User: The target is a DUF6415 family natural product biosynthesis protein from Streptomyces.

Target sequence: MSDTREMASGTAPLDLATMREAVDRLLDPDAVPDALPPVREELVTLTLQIRGHLQLILSELEQSIGRLQPGSVCRYTLRQCLWEAHSRLEAQPSSRYGGEVGHARRLARVLRALCEHYEQMAQPPS

Starting minibinder: MSLEEKFKKVFKAAREISKEAKAEDGRDDAYSESFRDRIGELIKKNGIDPDQLYELQKKYLGVRFFIDDEEFEKAIKNAAENADEVLK

Predicted starting complex, target first:
């Protein structure tokens, strides 16, 4: 159909540093041993931020996956990660698996993996 | 080794890698750089076309490795028995 996607707005590189700051707030082991877990209000904010980051990076990677060489391992692993990310976005928090904190951390882990995929796709072949 | 046996080997190995990550972190997902590297090496060592592997997973396993053991064994058997149709 139409090419309504604005090149200037849709072609800017993702701000991975900002995404990783949110990830580190939940996953950094150096921040965890001496710090209290995030209070409920901060946890809600972090979860929303990470969900927003996931929406952005998923959209970008799904548009870009066709550039990966057919039959490559990189394409396979990205497809797996994209599928898992969608599954985590649709999932509900579970008291058995850490409640809202566990849910936020699971989202953060898949976001971290997608950031790695994004970086790898931006690197020129050696 | 037959193509069926190659797919069974890779799917079972991938599931064990996922279980190890879950056991170490208490997580129900296993997506890390280590997991992705280990799966990539399995694919290369067994000479399996990654696109065909993915299509088998999508059709028979739902591209997930976190179902119960009985359901997984049934799904992998079905995937292996139908591998030739996927590998056109």

Reply: Every structure and outcome here reflects a computational prediction, not a laboratory measurement.

User: For the first trial, if we introduce D29E+R36A into the binder, should we expect an improvement?

Reply: No, expect a decline. R36, in the binder's second helix, forms a salt bridge with target E116, hydrogen-bonds to H117 and lies against T77 and A113. Alanine reaches only T77. In the preceding loop, E29 gives up D29's contact with target E84, while binder K22 picks up target Y97. Losing the arginine looks costly, but the edits are not separated here.

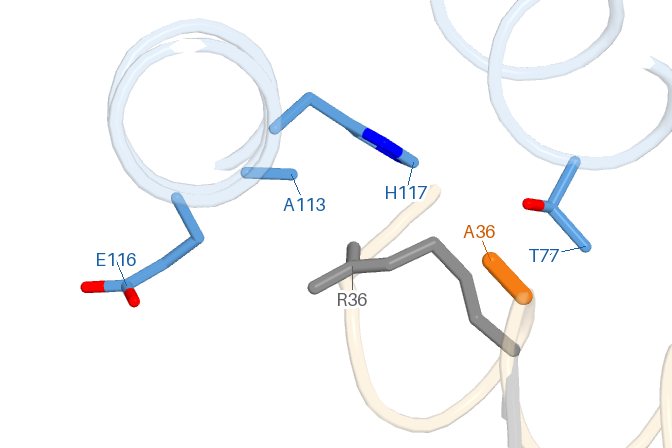
R36A is shown with the old side chain in gray, the new in orange, and target T77, A113, E116 and H117 in blue. In every panel, a dashed line is a polar contact in that particular model; the text goes by what most predictions agree on, which may be fewer bonds.

User: True or false: R36Y would cost the binder some predicted binding.

Reply: True, and the predicted loss is large. The binder no longer settles into a reliable pose. Tyrosine is bulky but uncharged, so it probably cannot replace a flexible, positive side chain reaching target E116.

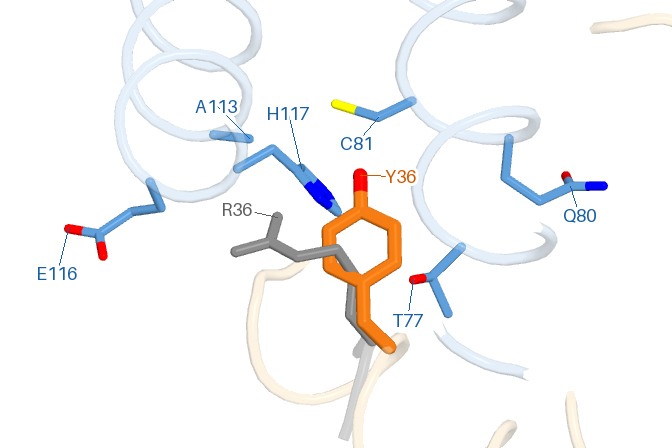
R36Y is shown with target T77, Q80, C81, A113, E116 and H117.

User: In brief, what is the expected effect of K44Y?

Reply: Essentially none is expected, so the starting design stays. K44, in the second helix, rests against target V73, whereas tyrosine finds no lasting partner. Binder D28 also loses its salt bridge to target R88. Neither contact seems essential.

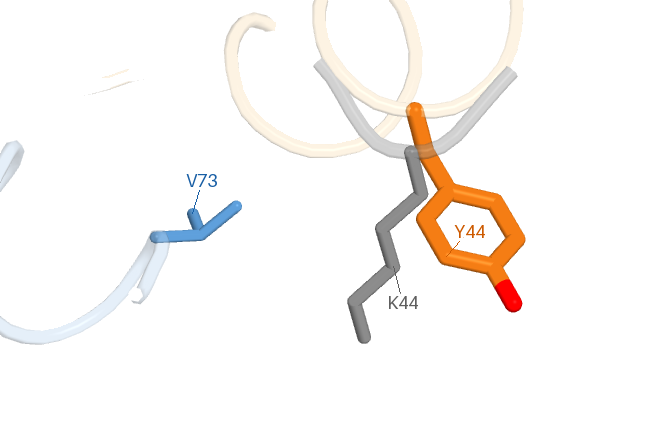
K44Y is shown beside target V73.

User: Is the Y31M+V63G variant worth pursuing for binding?

Reply: No, it is predicted to bind worse. Loop residue Y31 hydrogen-bonds to target Q80 and lies against Q80, C81 and E84, and methionine keeps only C81. In another loop, V63 covers target W83, which glycine hardly reaches. Either loss could matter.

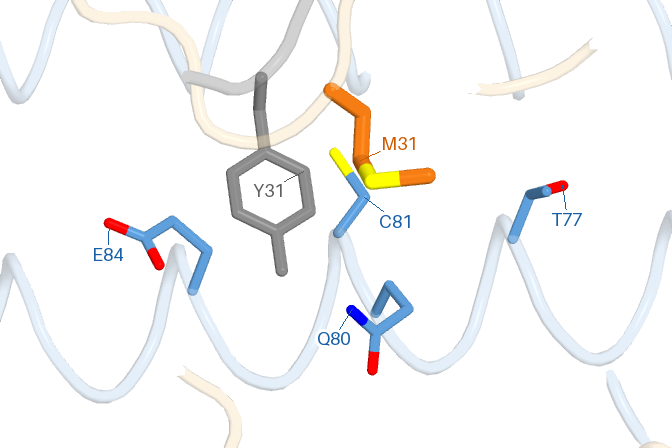
Y31M is shown with target T77, Q80, C81 and E84.

User: If the best design so far acquires R36A alone, which way would binding move?

Reply: Sharply downward, the prediction says, with no dependable pose left. As with tyrosine, the charge that pairs with target E116 is gone, which suggests that arginine anchors this region. Why the same edit does less harm alongside D29E is unclear.

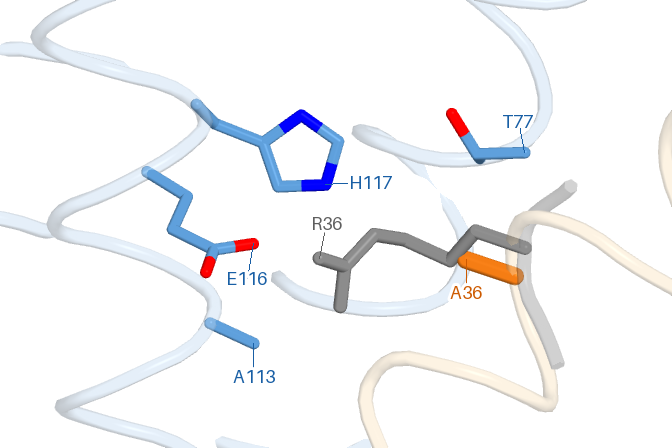
R36A is shown with target T77, A113, E116 and H117.

User: If we introduce R27M+Y54F, should we expect the binder to improve?

Reply: Yes, improvement is expected, and this becomes the best design so far. Loop residue R27 puts a positive charge beside target R109, and methionine keeps that contact without the repulsion. In the third helix, F54 retains Y54's contacts with target Y76 and R79 and adds Q80 and W83. Binder D29 gains contact with R109, while D28 loses its salt bridge to target R88. Charge relief and better aromatic packing are both plausible, but neither edit is isolated.

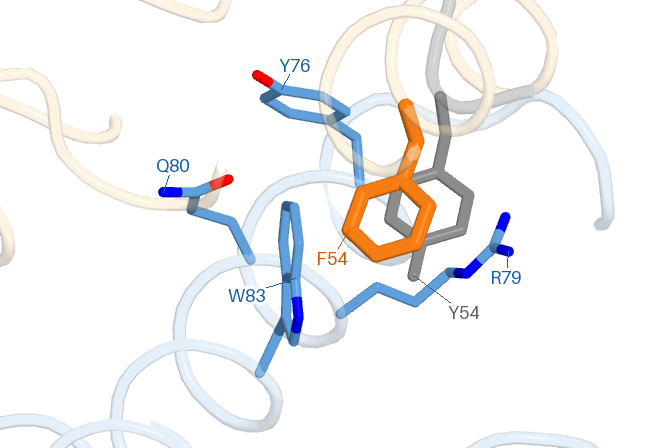
Y54F is shown with target Y76, R79, Q80 and W83.

User: True or false: A30F would cost some predicted binding.

Reply: False; predicted binding is retained, without a gain, so the edit is not kept. Neither alanine nor phenylalanine at this loop position holds on to the target. Binder D28 and D29 lose their interactions with target R109, apparently at little cost.

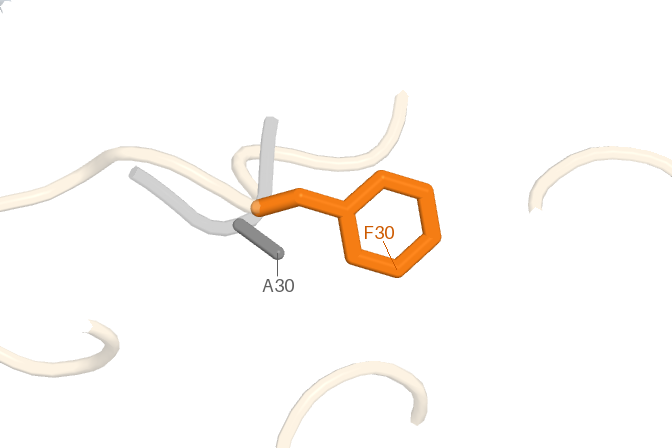
A30F is shown with no target residue near enough to draw.

User: What is the expected effect of F66N?

Reply: It is expected to enhance binding, and it joins R27M+Y54F in the best design so far. Neither residue at this loop position makes a lasting target contact, so the benefit looks indirect. Elsewhere, binder D25 forms salt bridges with target R106 and R109, and A23 settles against R109, while D28 loses its bridge to R109. These pairings suit the positive patch, though the contacts do not explain how the edit brings them about.

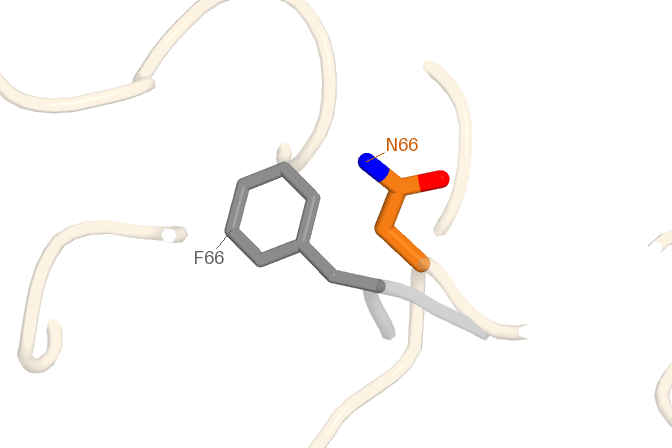
F66N is shown with the old binder overlaid on the new pose and no target residue near enough to draw.

User: Is I39L+K44M worth pursuing?

Reply: No, its predicted binding is worse. Both second-helix positions keep their partners, 39 with target Y76 and 44 with target V73. However, binder A23 loses target R109, and D51 loses a salt bridge to target R75. The earlier tolerance of K44Y casts some suspicion on leucine's different branching, but does not settle which edit is responsible.

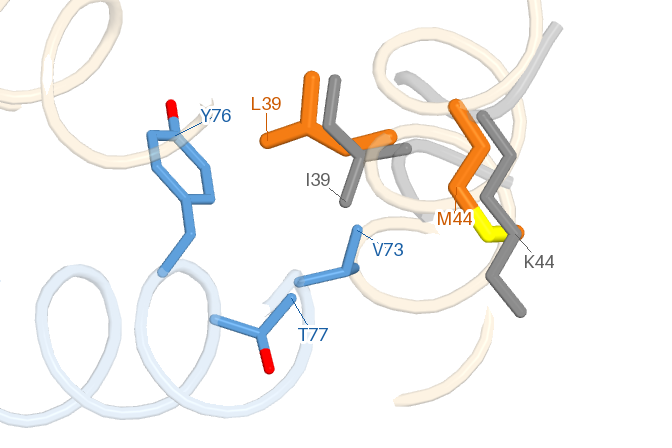
I39L+K44M is shown with target V73, Y76 and T77.

User: Suppose the best design so far acquires A30F+L53Y. Which way would binding move?

Reply: Downward, most likely. F30 again finds no steady partner, and Y53, in the third helix, meets target Y76 as leucine does. But the pose shifts: binder I43 loses target V73, and P50 loses S72 and V73. Since A30F is neutral in an earlier design, crowding by the larger tyrosine is the likelier cause.

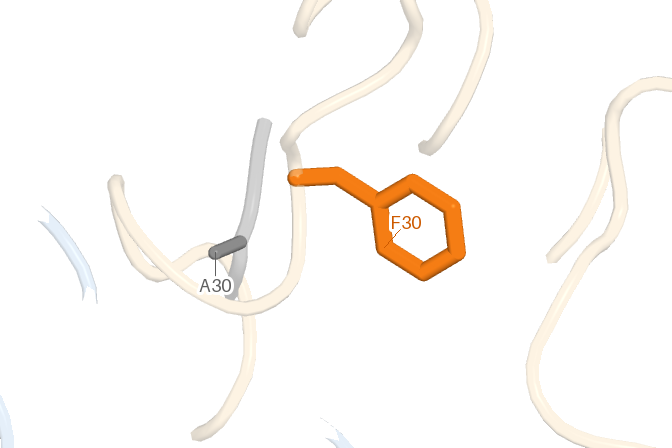
A30F is shown with the old binder overlaid on the new pose and no target residue near enough to draw.

User: If we introduce E33N, should we expect an improvement?

Reply: No, expect a decline. E33, in the second helix, sits near the similarly negative target E116, which asparagine only grazes. Binder Y31 gains target A113, but D29 loses its salt bridge to target R109. Removing an apparent repulsion does not pay here, perhaps because E33 helps position the neighboring loop.

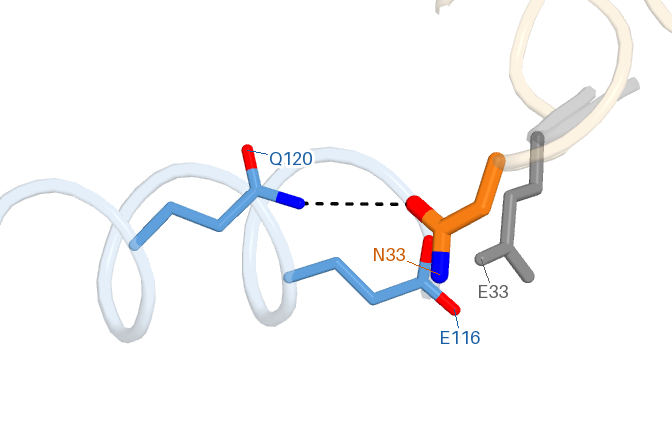
E33N is shown with target E116 and Q120.

User: True or false: Y31M+P50L would cost some predicted binding.

Reply: True, a large loss is predicted, and no trustworthy pose emerges. In the best design so far, Y31 touches target E84, while P50, in the third helix, nestles against target G71, S72, V73 and Y76. Disturbing that close fit could be costly, but this pair cannot assign the blame.

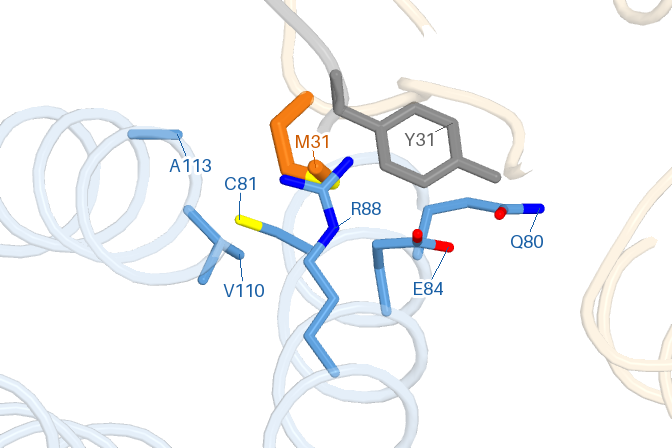
Y31M is shown with target Q80, C81, E84, R88, V110 and A113.

User: What is the expected effect of F65P?

Reply: It is expected to diminish binding. Loop residue F65 only brushes target Y76 and Q80, and proline makes no steady contact. Binder D29 also loses its salt bridge to target R109. Proline restricts the backbone, so an altered loop shape may matter more than those faint contacts.

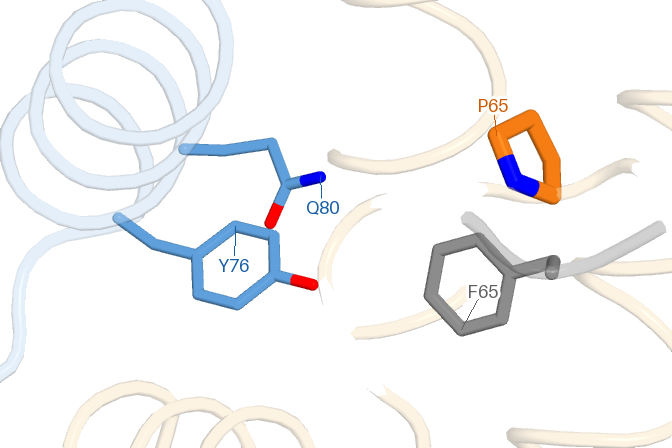
F65P is shown with target Y76 and Q80.

User: Is D25N worth pursuing?

Reply: No, it is predicted to bind worse. Asparagine is about the size of aspartate but neutral, and the loop's salt bridges from this position to target R106 and R109 disappear. Binder A23 also loses R109, and M27 loses R106. The negative charge appears to hold this loop against the arginines.

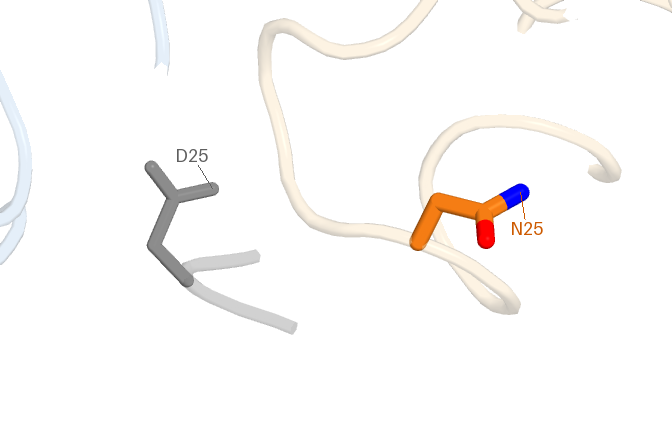
D25N is shown with the old binder overlaid on the new pose and no target residue near enough to draw.

User: If the best design so far acquires Y31M alone, which way would binding move?

Reply: Probably nowhere, so the edit is not kept. Methionine preserves the contact with target E84 and adds C81 and V110, while binder A23 loses target R109. This points to P50L as the problem in Y31M+P50L. It also casts suspicion on V63G in Y31M+V63G, though less firmly, because Y31 makes different contacts in the starting design.

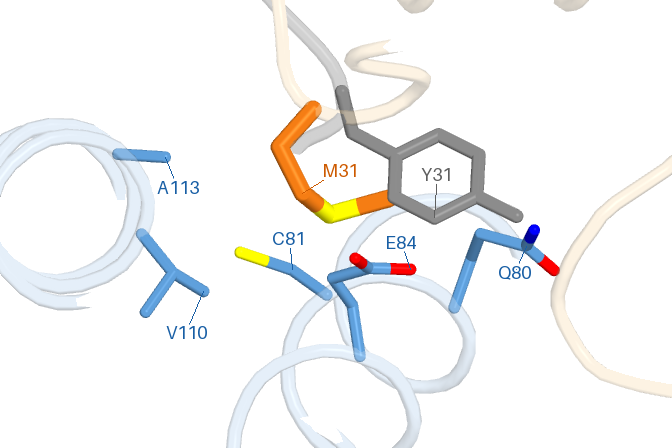
Y31M is shown with target Q80, C81, E84, V110 and A113.

User: If we introduce P50L alone, should we expect an improvement?

Reply: No, expect a steep decline. This edit by itself leaves the binder without a reliable pose. Proline's compact ring fits against target G71, S72, V73 and Y76. Leucine projects farther and frees the backbone, and either change could spoil that fit.

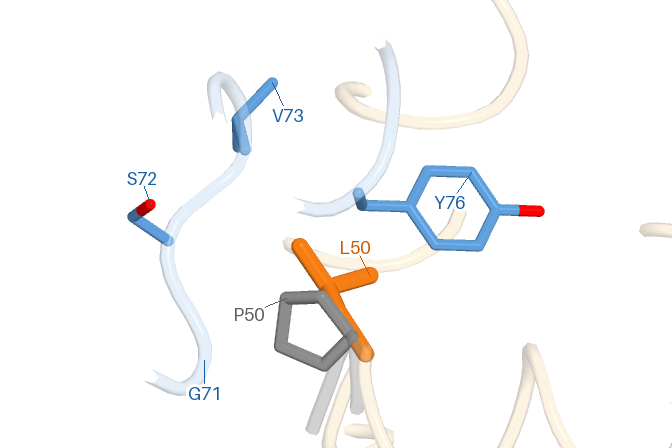
P50L is shown with target G71, S72, V73 and Y76.

User: True or false: Y31F would cost some predicted binding.

Reply: False; predicted binding holds about level, and the edit is not kept. Phenylalanine retains target E84 and adds C81, R109 and V110. The hydroxyl seems dispensable in this design, and, as with methionine, extra contacts bring no clear advantage.

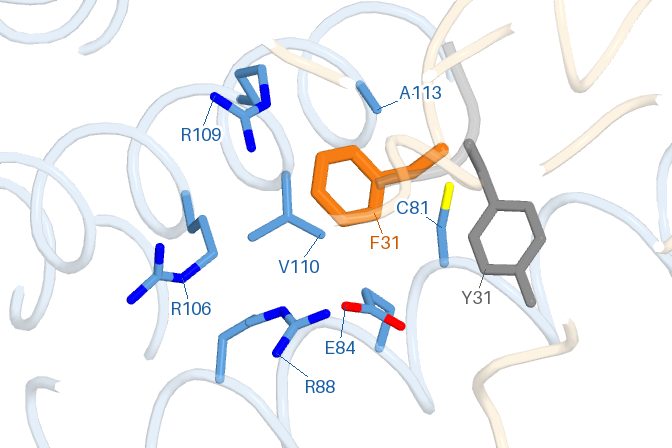
Y31F is shown with target C81, E84, R88, R106, R109, V110 and A113.

User: Which design is best overall?

Reply: The one carrying R27M+Y54F+F66N. It is predicted to be far better than the start, with a confidently modelled interface.

Final sequence: MSLEEKFKKVFKAAREISKEAKAEDGMDDAYSESFRDRIGELIKKNGIDPDQLFELQKKYLGVRFNIDDEEFEKAIKNAAENADEVLK

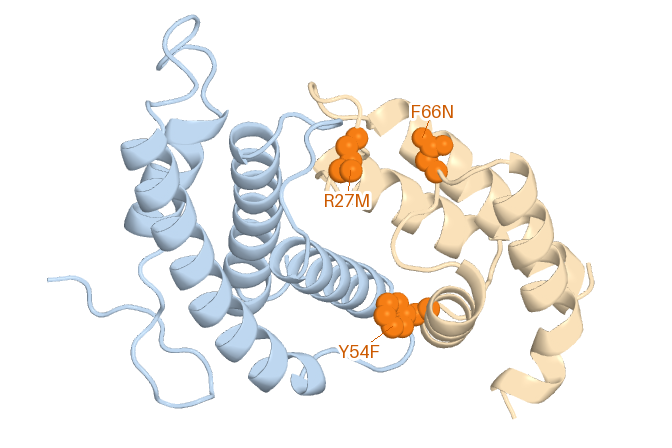
The final complex is shown with the target in pale blue, the binder in pale orange and the changed side chains as orange spheres.

User: What does this target want from a binder?

Reply: The predictions favor arginine at binder position 36, pairing with target E116, and proline at 50, fitting against target G71 to V73 and Y76. They also favor a negative charge at 25 for target R106 and R109, supported by binder D29.

Around target Y76, the modelled interface uses hydrophobic side chains at binder 39, 43, 53 and 54, with V63 covering target W83. Binder D51 and E55 pair with target R79, and Q57 hydrogen-bonds to target Y76 and Q80, though these polar positions are untested. M27 and F54 are favored as a pair, and N66 apparently helps indirectly. Position 31 accepts tyrosine, phenylalanine or methionine, while the aromatic edits at 30 and 44 offer nothing.

The predictions argue most strongly against replacing binder R36 or P50, and also against neutralizing D25 or E33 and putting proline at 65. Leucine at 39, tyrosine at 53 and glycine at 63 are suspect, but each appears only in a combined edit.